Engineer: On one helix of this target, a single lysine sits among greasy and aromatic neighbours, and the nanobody's third CDR loop gathers around it. The target is a DUF3630 domain-containing protein from Flavobacteriales.
Target: MVINHDFHDYDPKSLFKESDSLKYLNEDLLQCKFPLVDIIIDLGWYGELTSDRGEFRIYIIKSENWEIPSNIIYPKSTEETKELLTKILQYYTSIGDKNEHDNEHN
Starting nanobody: QVQLVESGGGLVQPGGSLRLSCAASGFDISYYVMNWYRQVPGQGLEWVTSINTGGYTIYADSVKGRFTVSRDNPKSTVSLQMNSLKPEDTGVYYCMAFSFTIDLPDHWGQGTQVTVSS

Here is the predicted structure of the unmutated complex.
Amino acid sequence: MVINHDFHDYDPKSLFKESDSLKYLNEDLLQCKFPLVDIIIDLGWYGELTSDRGEFRIYIIKSENWEIPSNIIYPKSTEETKELLTKILQYYTSIGDKNEHDNEHN
Amino acid sequence: QVQLVESGGGLVQPGGSLRLSCAASGFDISYYVMNWYRQVPGQGLEWVTSINTGGYTIYADSVKGRFTVSRDNPKSTVSLQMNSLKPEDTGVYYCMAFSFTIDLPDHWGQGTQVTVSS
């Protein structure tokens, strides 16, 4: 289930523009939950918004344990982020959507 | 030369047991979440179980308590112990390697047939 979807095709590593960074980047760009396997996939931008020194991160969180993520992936561009999210979300859709998925489409 | 090869399938009676093996070659399974899927006749592909890089396991509700997945990274193998088999467990069982990185593509085996006849 997608809970937050605010990810845009803006990459400060490709062409930095502070007004676009302030508008489009934050730590809550996209979040999907897979309750059957107790997994959260969380995409955000981490670091300064007044420069290009931050980074995208995809957090894979098991059992709400944000202090010890199951995995952290560091995509290097919006293109890589899209490819990786597609891969990860397709995988977790194949294993994590049966009970909550049925409830949500109503 | 990357390859996953499943073995150990066969015909068993309801209530019986089988042990499937998945042998990997050409890559290091220690970087992968290893998975078992099955294709039931007339239905799509169904996830059965996963074991992550640290050995943590998750199971579909339909197999919990009956199936056990394990991995042996030095031998490049994954095993699926299937107990208390039911006719609905009949299908082609596939081993699959998944990585959280773009540079490491998914790998799929060719499958092994399991038939539980009532």
């Amino acid at each position: 289930m997608v809970i937050n979807h605010d990810f845009h095709d803006y990459d400060p590593k490709s062409l930095f523009k502070e007004s676009d960074s302030l508008k489009y980047l934050n730590e809550d760009l996209l979040q999907c939950k897979f309750p059957l396997v107790d997994i959260i996939i969380d995409l955000g931008w981490y670091g300064e918004l007044t420069s290009d020194r931050g980074e995208f991160r995809i957090y894979i969180i098991k059992s709400e344990n944000w202090e010890i993520p199951s995995n952290i992936i560091y995509p290097k561009s919006t293109e890589e982020t899209k490819e990786l999210l597609t891969k990860i979300l397709q995988y977790y859709t194949s294993i994590g959507d049966k009970n909550e998925h049925d409830n949500e489409h109503n | 030369q990357v390859q996953l090869v499943e073995s150990g399938g066969g015909l068993v009676q309801p209530g019986g047991s089988l042990r499937l093996s998945c042998a990997a070659s050409g890559f290091d399974i220690s970087y992968y979440v290893m998975n078992w899927y099955r294709q039931v006749p007339g239905q799509g592909l169904e996830w059965v179980t996963s074991i992550n890089t640290g050995g943590y396991t998750i199971y579909a509700d339909s197999v919990k308590g009956r199936f056990t997945v394990s991995r042996d990274n030095p031998k490049s193998t994954v095993s699926l112990q299937m107990n208390s088999l039911k006719p609905e467990d009949t299908g082609v069982y596939y081993c699959m390697a998944f990585s959280f990185t773009i540079d490491l593509p998914d790998h799929w085996g060719q499958g092994t047939q399991v038939t539980v006849s009532s």
What do our verdicts rest on?

Analyst: Every verdict on binding is a forecast drawn from scoring a modelled interface, and the structures are computed too; nothing here is measured. Numbering runs straight along each chain, with no antibody scheme. The lysine is target K87. Binder S99, T101 and L104 reach it through backbone H-bonds, and binder D106 through a salt bridge.

Engineer: The first step is Y56R + F98Y + F100L. Y56, in CDR2, has no steady partner. In CDR3, F98 lies over target K87, I88 and Y91, while F100 fills a pocket formed by target I60, N71, I73 and I88. How does it fare?

Analyst: It ranks lower than the starting design, which remains the incumbent. The model can't settle where any of the three new side chains goes. Leucine lacks phenylalanine's aromatic ring, which may matter in that pocket, but the swaps can't be separated.

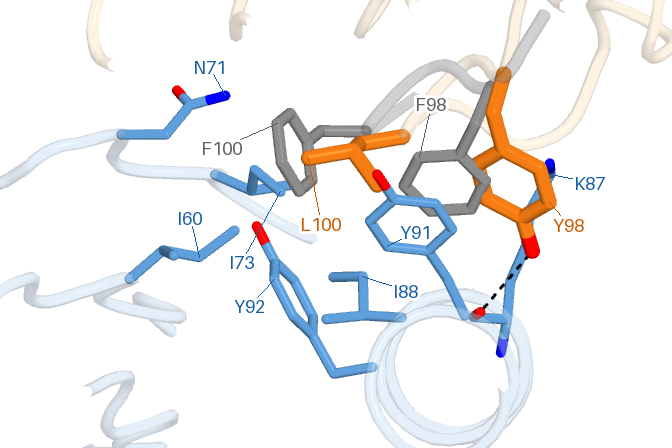
Close-up of F100L and F98Y, old side chains gray, new ones orange, and target residues including I60, I73, K87 and Y91 blue. Throughout, dashed lines are the polar contacts of just the one model drawn; the text counts only contacts that most of the models share.

Engineer: Next is Y56P + F98E + I102L. Y56 is still without a steady partner, F98 covers target K87, I88 and Y91, and CDR3's I102 rests on target E83 and L84.

Analyst: The modelled interface deteriorates sharply, so the incumbent stays. None of the new side chains has a reliable placement. Glutamate swaps an aromatic face for a charge beside target I88 and Y91, a plausible contributor, though not one this step isolates.

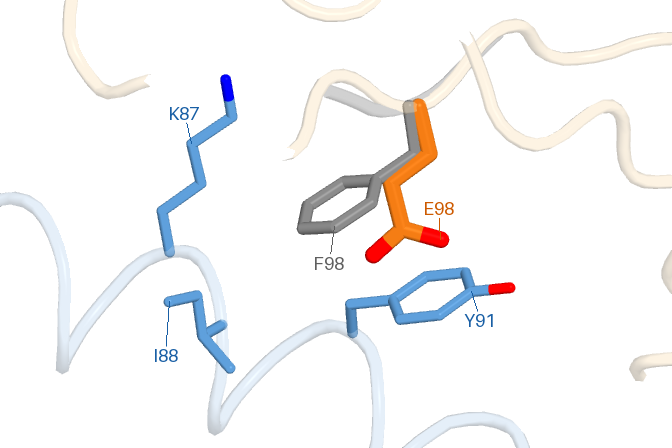
Close-up of F98E, laid onto the earlier design's pose, with target K87, I88 and Y91.

Engineer: Then S99W + T101Y + L104E, all in CDR3. These are the three residues whose backbones H-bond to target K87.

Analyst: This comes out far behind in the prediction, and the incumbent is unchanged. The model no longer places these residues dependably. Two bulky aromatics and a charge may not fit the space the loop has, but the contacts can't say which swap hurts.

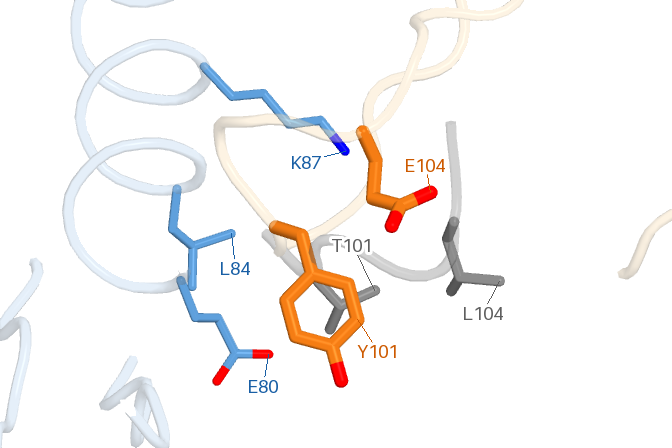
Close-up of T101Y and L104E, laid onto the earlier design's pose, with target E80, L84 and K87.

Engineer: Now a single swap, F100V. The phenylalanine touches target I60, N71, I73 and I88.

Analyst: It is predicted to impair binding, by a clear margin, and F100 stays. Valine's position is uncertain. It is smaller and has no ring, so it probably fills less of the space between those target residues. With nothing else changed, the loss belongs to this swap.

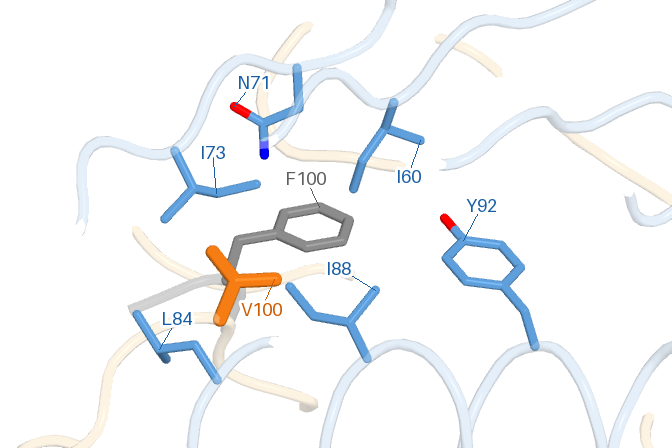
Close-up of F100V, with target I60, N71, I73, I88 and Y92 among the residues drawn.

Engineer: The next step is S50D + Y56R + D106T. In CDR2, S50 H-bonds to target Y91 and Y56 has no steady partner; in CDR3, D106 forms the salt bridge with target K87.

Analyst: The predicted effect is strongly negative, and the incumbent holds. All three replacements are poorly placed in the model. Threonine carries no charge to pair with the lysine, but that is only one of three changes, and the contacts don't single out a cause.

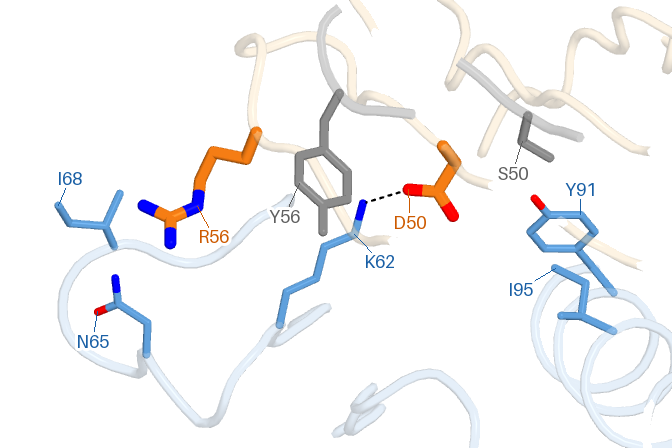
Close-up of S50D and Y56R, with target K62, N65, I68, Y91 and I95.

Engineer: What about D106H alone? That aspartate is the salt-bridge partner of target K87.

Analyst: It ranks much lower, so D106 is kept. The histidine has no trustworthy position. It is bulkier than aspartate and can carry a positive charge, which would be unwelcome beside a lysine.

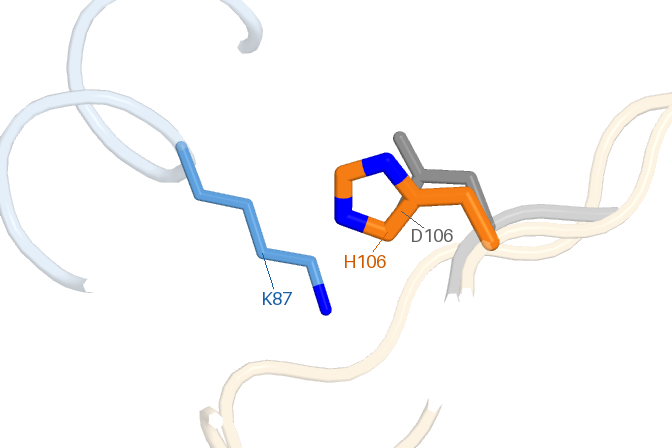
Close-up of D106H, laid onto the earlier design's pose, with target K87.

Engineer: Next, N35Y + F100Y + L104S. N35, in CDR1, H-bonds to target Y91 and lies against it. F100 sits among target I60, N71, I73 and I88, and L104's backbone H-bonds to target K87.

Analyst: Binding is predicted to suffer badly, and the incumbent stands. The new side chains can't be located with confidence. Tyrosine is much larger than asparagine and may crowd position 35, but the three effects are tangled together.

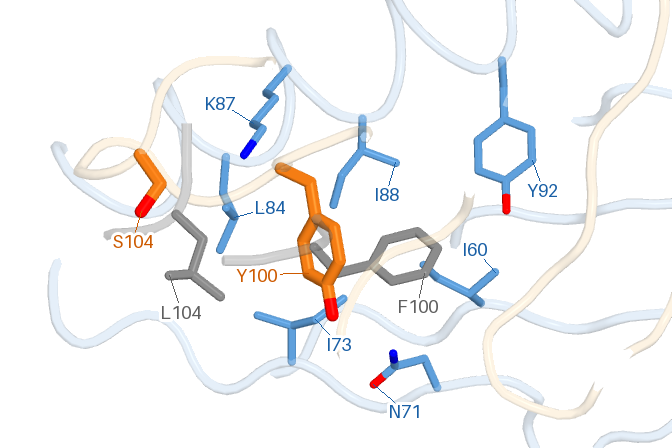
Close-up of F100Y and L104S, laid onto the earlier design's pose, with target I60, I73, K87, I88 and Y92 among the residues drawn.

Engineer: Then S50M + F100D + T101W. S50 H-bonds to target Y91, F100 fills the pocket around target I60, N71, I73 and I88, and T101's backbone H-bonds to target K87.

Analyst: This one falls far behind the incumbent in the prediction and isn't adopted. Again the model gives no dependable placement. Aspartate would put a charge among target isoleucines, a likely poor match, though its share of the loss is unknown.

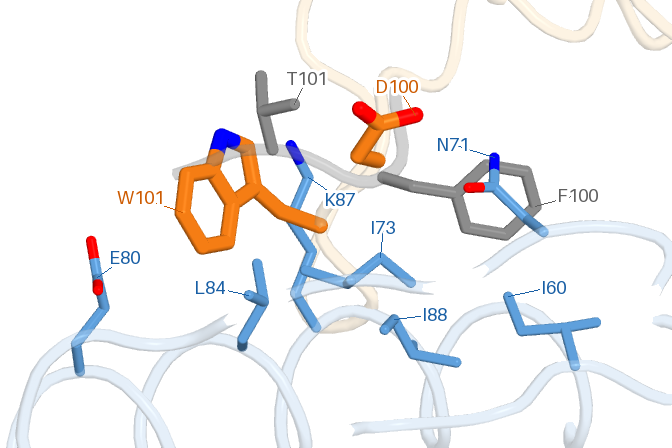
Close-up of F100D and T101W, laid onto the earlier design's pose, with target I60, I73, L84, K87 and I88 among the residues drawn.

Engineer: Another single swap: S99E, in CDR3. The serine's backbone H-bonds to target K87.

Analyst: The modelled interface deteriorates, plainly but not drastically, and S99 stays. Glutamate's backbone keeps the same H-bond to K87. The contacts don't explain the loss; on charge alone, an acid near a lysine would be expected to suit.

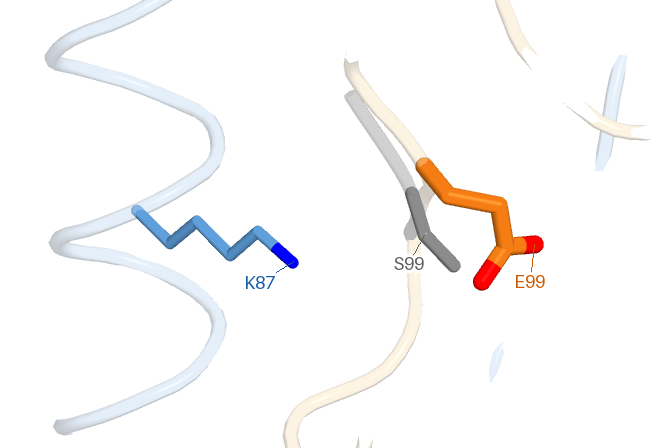
Close-up of S99E, with target K87.

Engineer: Now F100Y + T101L + I102K, three neighbours in CDR3. F100 touches target I60, N71, I73 and I88; T101 has its backbone H-bond to target K87; I102 rests on target E83 and L84.

Analyst: The predicted effect is negative, and the incumbent is retained. None of the new side chains settles. Lysine's charge could suit E83 but not the greasy L84, and tyrosine adds a polar hydroxyl to a largely nonpolar pocket. Neither can be blamed on its own.

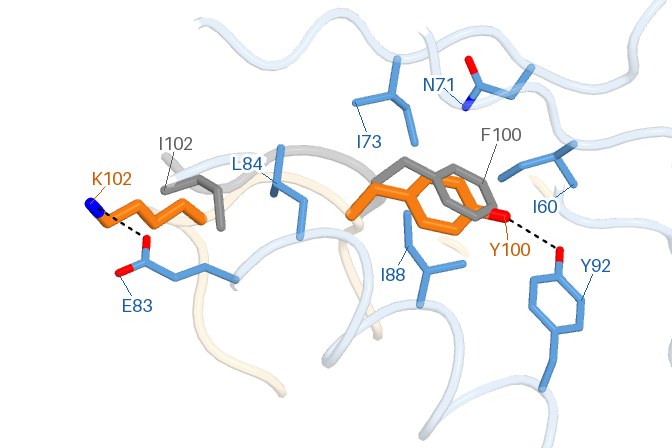
Close-up of F100Y and I102K, with target I60, I73, E83, L84 and I88 among the residues drawn.

Engineer: Back to D106, this time as D106S. The aspartate still holds its salt bridge with target K87.

Analyst: The prediction barely moves: the two designs come out level, and the incumbent keeps its aspartate. Serine has no steady contact with the target, so the salt bridge appears to add little here. Its loss alone therefore doesn't account for histidine's large drop; histidine's bulk or possible positive charge is the likelier reason.

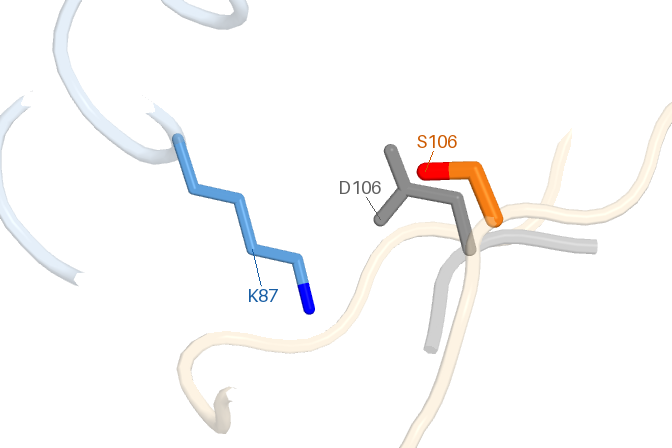
Close-up of D106S, with target K87.

Engineer: Next is Y56S + F98V + T101L. Y56 has no steady partner, F98 covers target K87, I88 and Y91, and T101's backbone H-bonds to target K87.

Analyst: It ranks far lower, and nothing is carried forward. The new positions are all uncertain. Valine is smaller than phenylalanine and not aromatic, so it may cover Y91 and its neighbours less well, but two other swaps came with it.

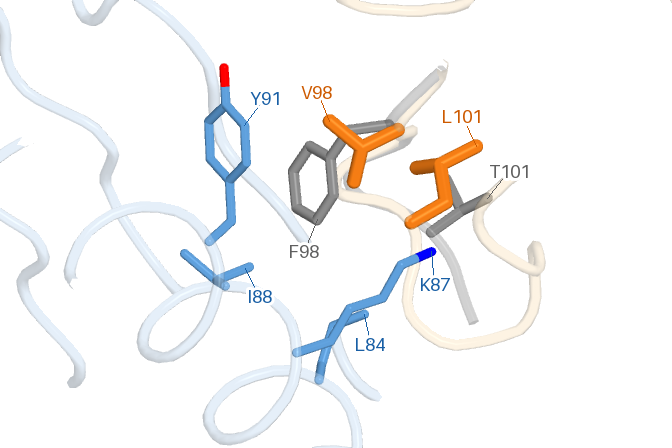
Close-up of T101L and F98V, laid onto the earlier design's pose, with target L84, K87, I88 and Y91.

Engineer: And M96V alone? This CDR3 methionine makes only light contact with target Y91.

Analyst: Binding is predicted to be impaired, by a plain margin, so M96 stays. The valine isn't confidently placed. Being shorter, it may give up what little contact methionine had with the tyrosine.

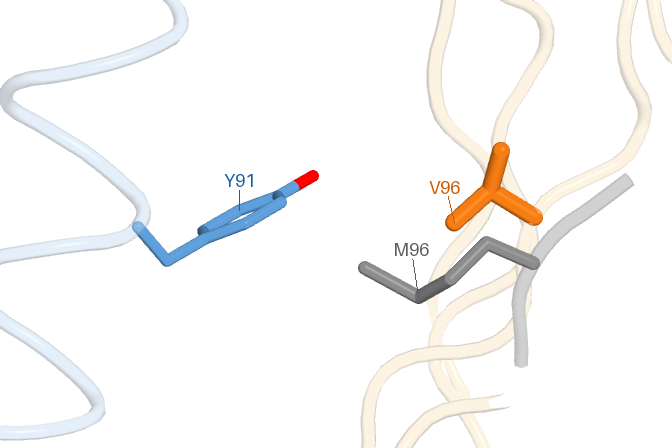
Close-up of M96V, with target Y91.

Engineer: Then Y56F + F98Y + S99P. Y56 lacks a steady partner, F98 lies over target K87, I88 and Y91, and S99 offers its backbone H-bond to target K87.

Analyst: The modelled interface is much worse, and the incumbent survives. The model is unsure of all three residues. Proline stiffens the backbone, which could disturb a loop that relies on backbone H-bonds, but this step doesn't test that separately.

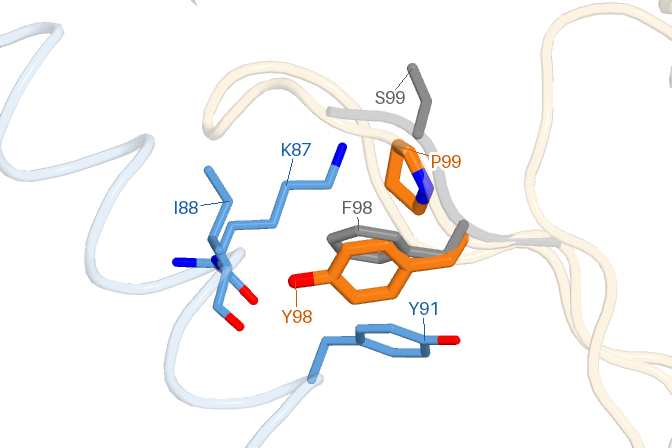
Close-up of F98Y and S99P, laid onto the earlier design's pose, with target K87, I88 and Y91.

Engineer: Now N52D, in CDR2. The asparagine has no steady contact with the target.

Analyst: It comes out ahead in the prediction, by a plain margin, and N52D joins the incumbent. The aspartate just brushes target S70, and binder I102 gains contact with target E80. The swap adds a negative charge, but such slight contacts don't fully explain the gain.

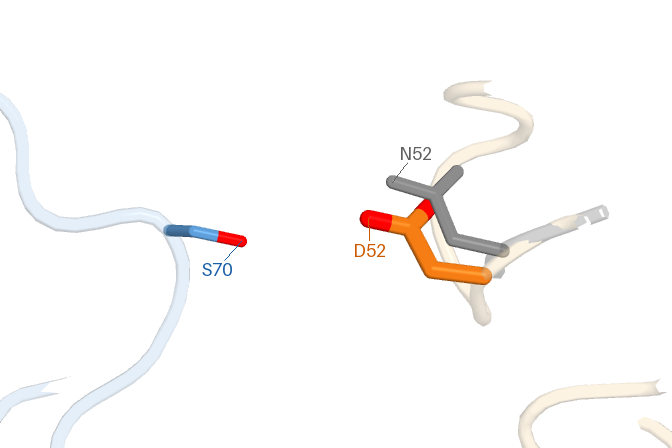
Close-up of N52D, with target S70.

Engineer: On top of that comes V33D + G54N + I102V. In CDR1, V33 only grazes target Y91; in CDR2, G54 has no steady partner; in CDR3, I102 rests on target E80, E83 and L84.

Analyst: The modelled interface improves clearly, and all three swaps are carried forward. D33 now H-bonds to Y91 and lies against it, and N54's side chain H-bonds to the backbone of S70. V102 keeps E83 and L84 but drops E80. Elsewhere, binder D52 gains an H-bond to S70 and binder Y56 one to S63, while binder S50 loses its bond to Y91. The added polar groups probably help, though the step can't divide the credit.

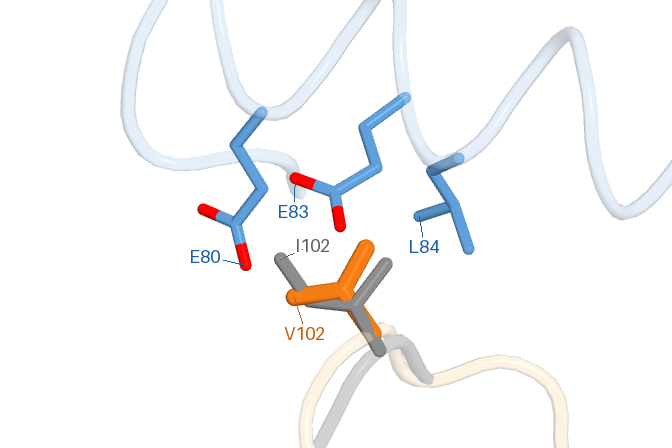
Close-up of I102V, with target E80, E83 and L84.

Engineer: Next, I29F + Y31D + T101A. The two CDR1 residues, I29 and Y31, have no steady contact; T101's backbone H-bonds to target K87.

Analyst: Binding is predicted to improve again, by a plain margin, and the incumbent takes up all three. F29 and D31 still have no steady partner, A101 keeps the backbone H-bond, and binder D33 no longer lies against Y91. The contacts show no source for the gain.

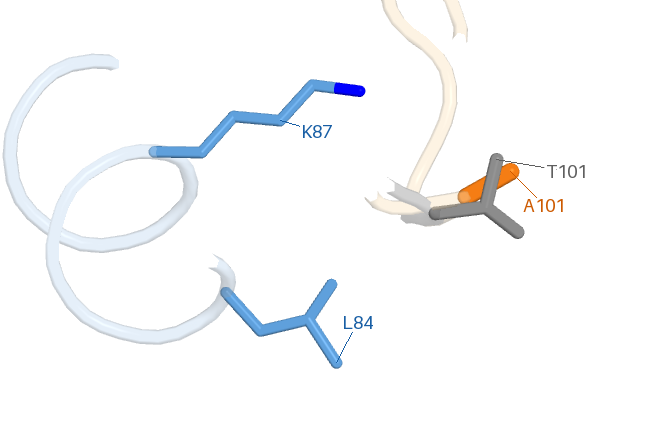
Close-up of T101A, with target L84 and K87.

Engineer: From there, A101Q + V102D + L104M. A101 and L104 each H-bond to target K87 through the backbone, and V102 now rests on target E80, E83 and L84.

Analyst: The prediction drops heavily, and the incumbent stays as it was. All three backbones, or rather both of those at 101 and 104, keep their H-bonds to K87. D102 still touches L84 but sits close to E80, and two negative charges repel, which may be part of the loss. The three swaps aren't tested apart.

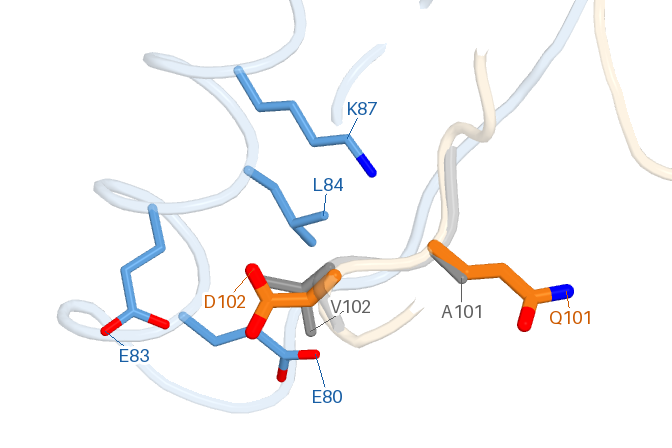
Close-up of V102D and A101Q, with target E80, E83, L84 and K87.

Engineer: So which design finishes on top?

Analyst: The one carrying N52D, V33D + G54N + I102V and I29F + Y31D + T101A. It ranks far above the starting design in the prediction.
Final nanobody: QVQLVESGGGLVQPGGSLRLSCAASGFDFSDYDMNWYRQVPGQGLEWVTSIDTNGYTIYADSVKGRFTVSRDNPKSTVSLQMNSLKPEDTGVYYCMAFSFAVDLPDHWGQGTQVTVSS

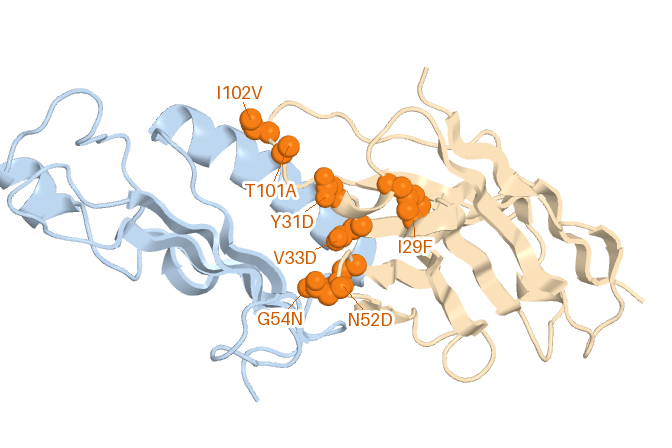
The whole final complex, target pale blue and binder pale orange, with the side chains that differ from the start as orange spheres.

Engineer: What does this target want from a binder, then?

Analyst: The predictions favor a CDR3 that brings aromatic and greasy side chains to the helix while its backbone holds K87. In the final model, binder S99, A101 and L104 all make that backbone H-bond. Keep phenylalanine at 100, between target I60, I73, I88 and Y92: valine alone costs plainly, and leucine, tyrosine and aspartate appear only in losing groups. Phenylalanine at 98, over K87, I88 and Y91, is also favored, though its replacements were never tried alone. Methionine at 96 is preferred to valine.

Engineer: And the rest of the loop?

Analyst: Position 102 seems to want a modest nonpolar side chain near E80, E83 and L84. Valine sits in a winning group; leucine, lysine and aspartate sit in losing ones. At 101, small alanine is in a winning group, while every larger replacement is in a losing one. Avoid glutamate at 99 and, above all, histidine at 106, where serine does as well as aspartate.

Engineer: What about the other loops?

Analyst: Aspartate at 52 has the clearest support, since it gained alone; in the final model it forms a salt bridge with target K62 and an H-bond to S70. Polar groups facing Y91 also look useful: D33 and N35 both H-bond to it, though D33 arrived in a group. Y56, touching K62 and S63, is worth keeping, with the same caution. The gain that came with F29 and D31 remains unexplained, so it makes a weak rule.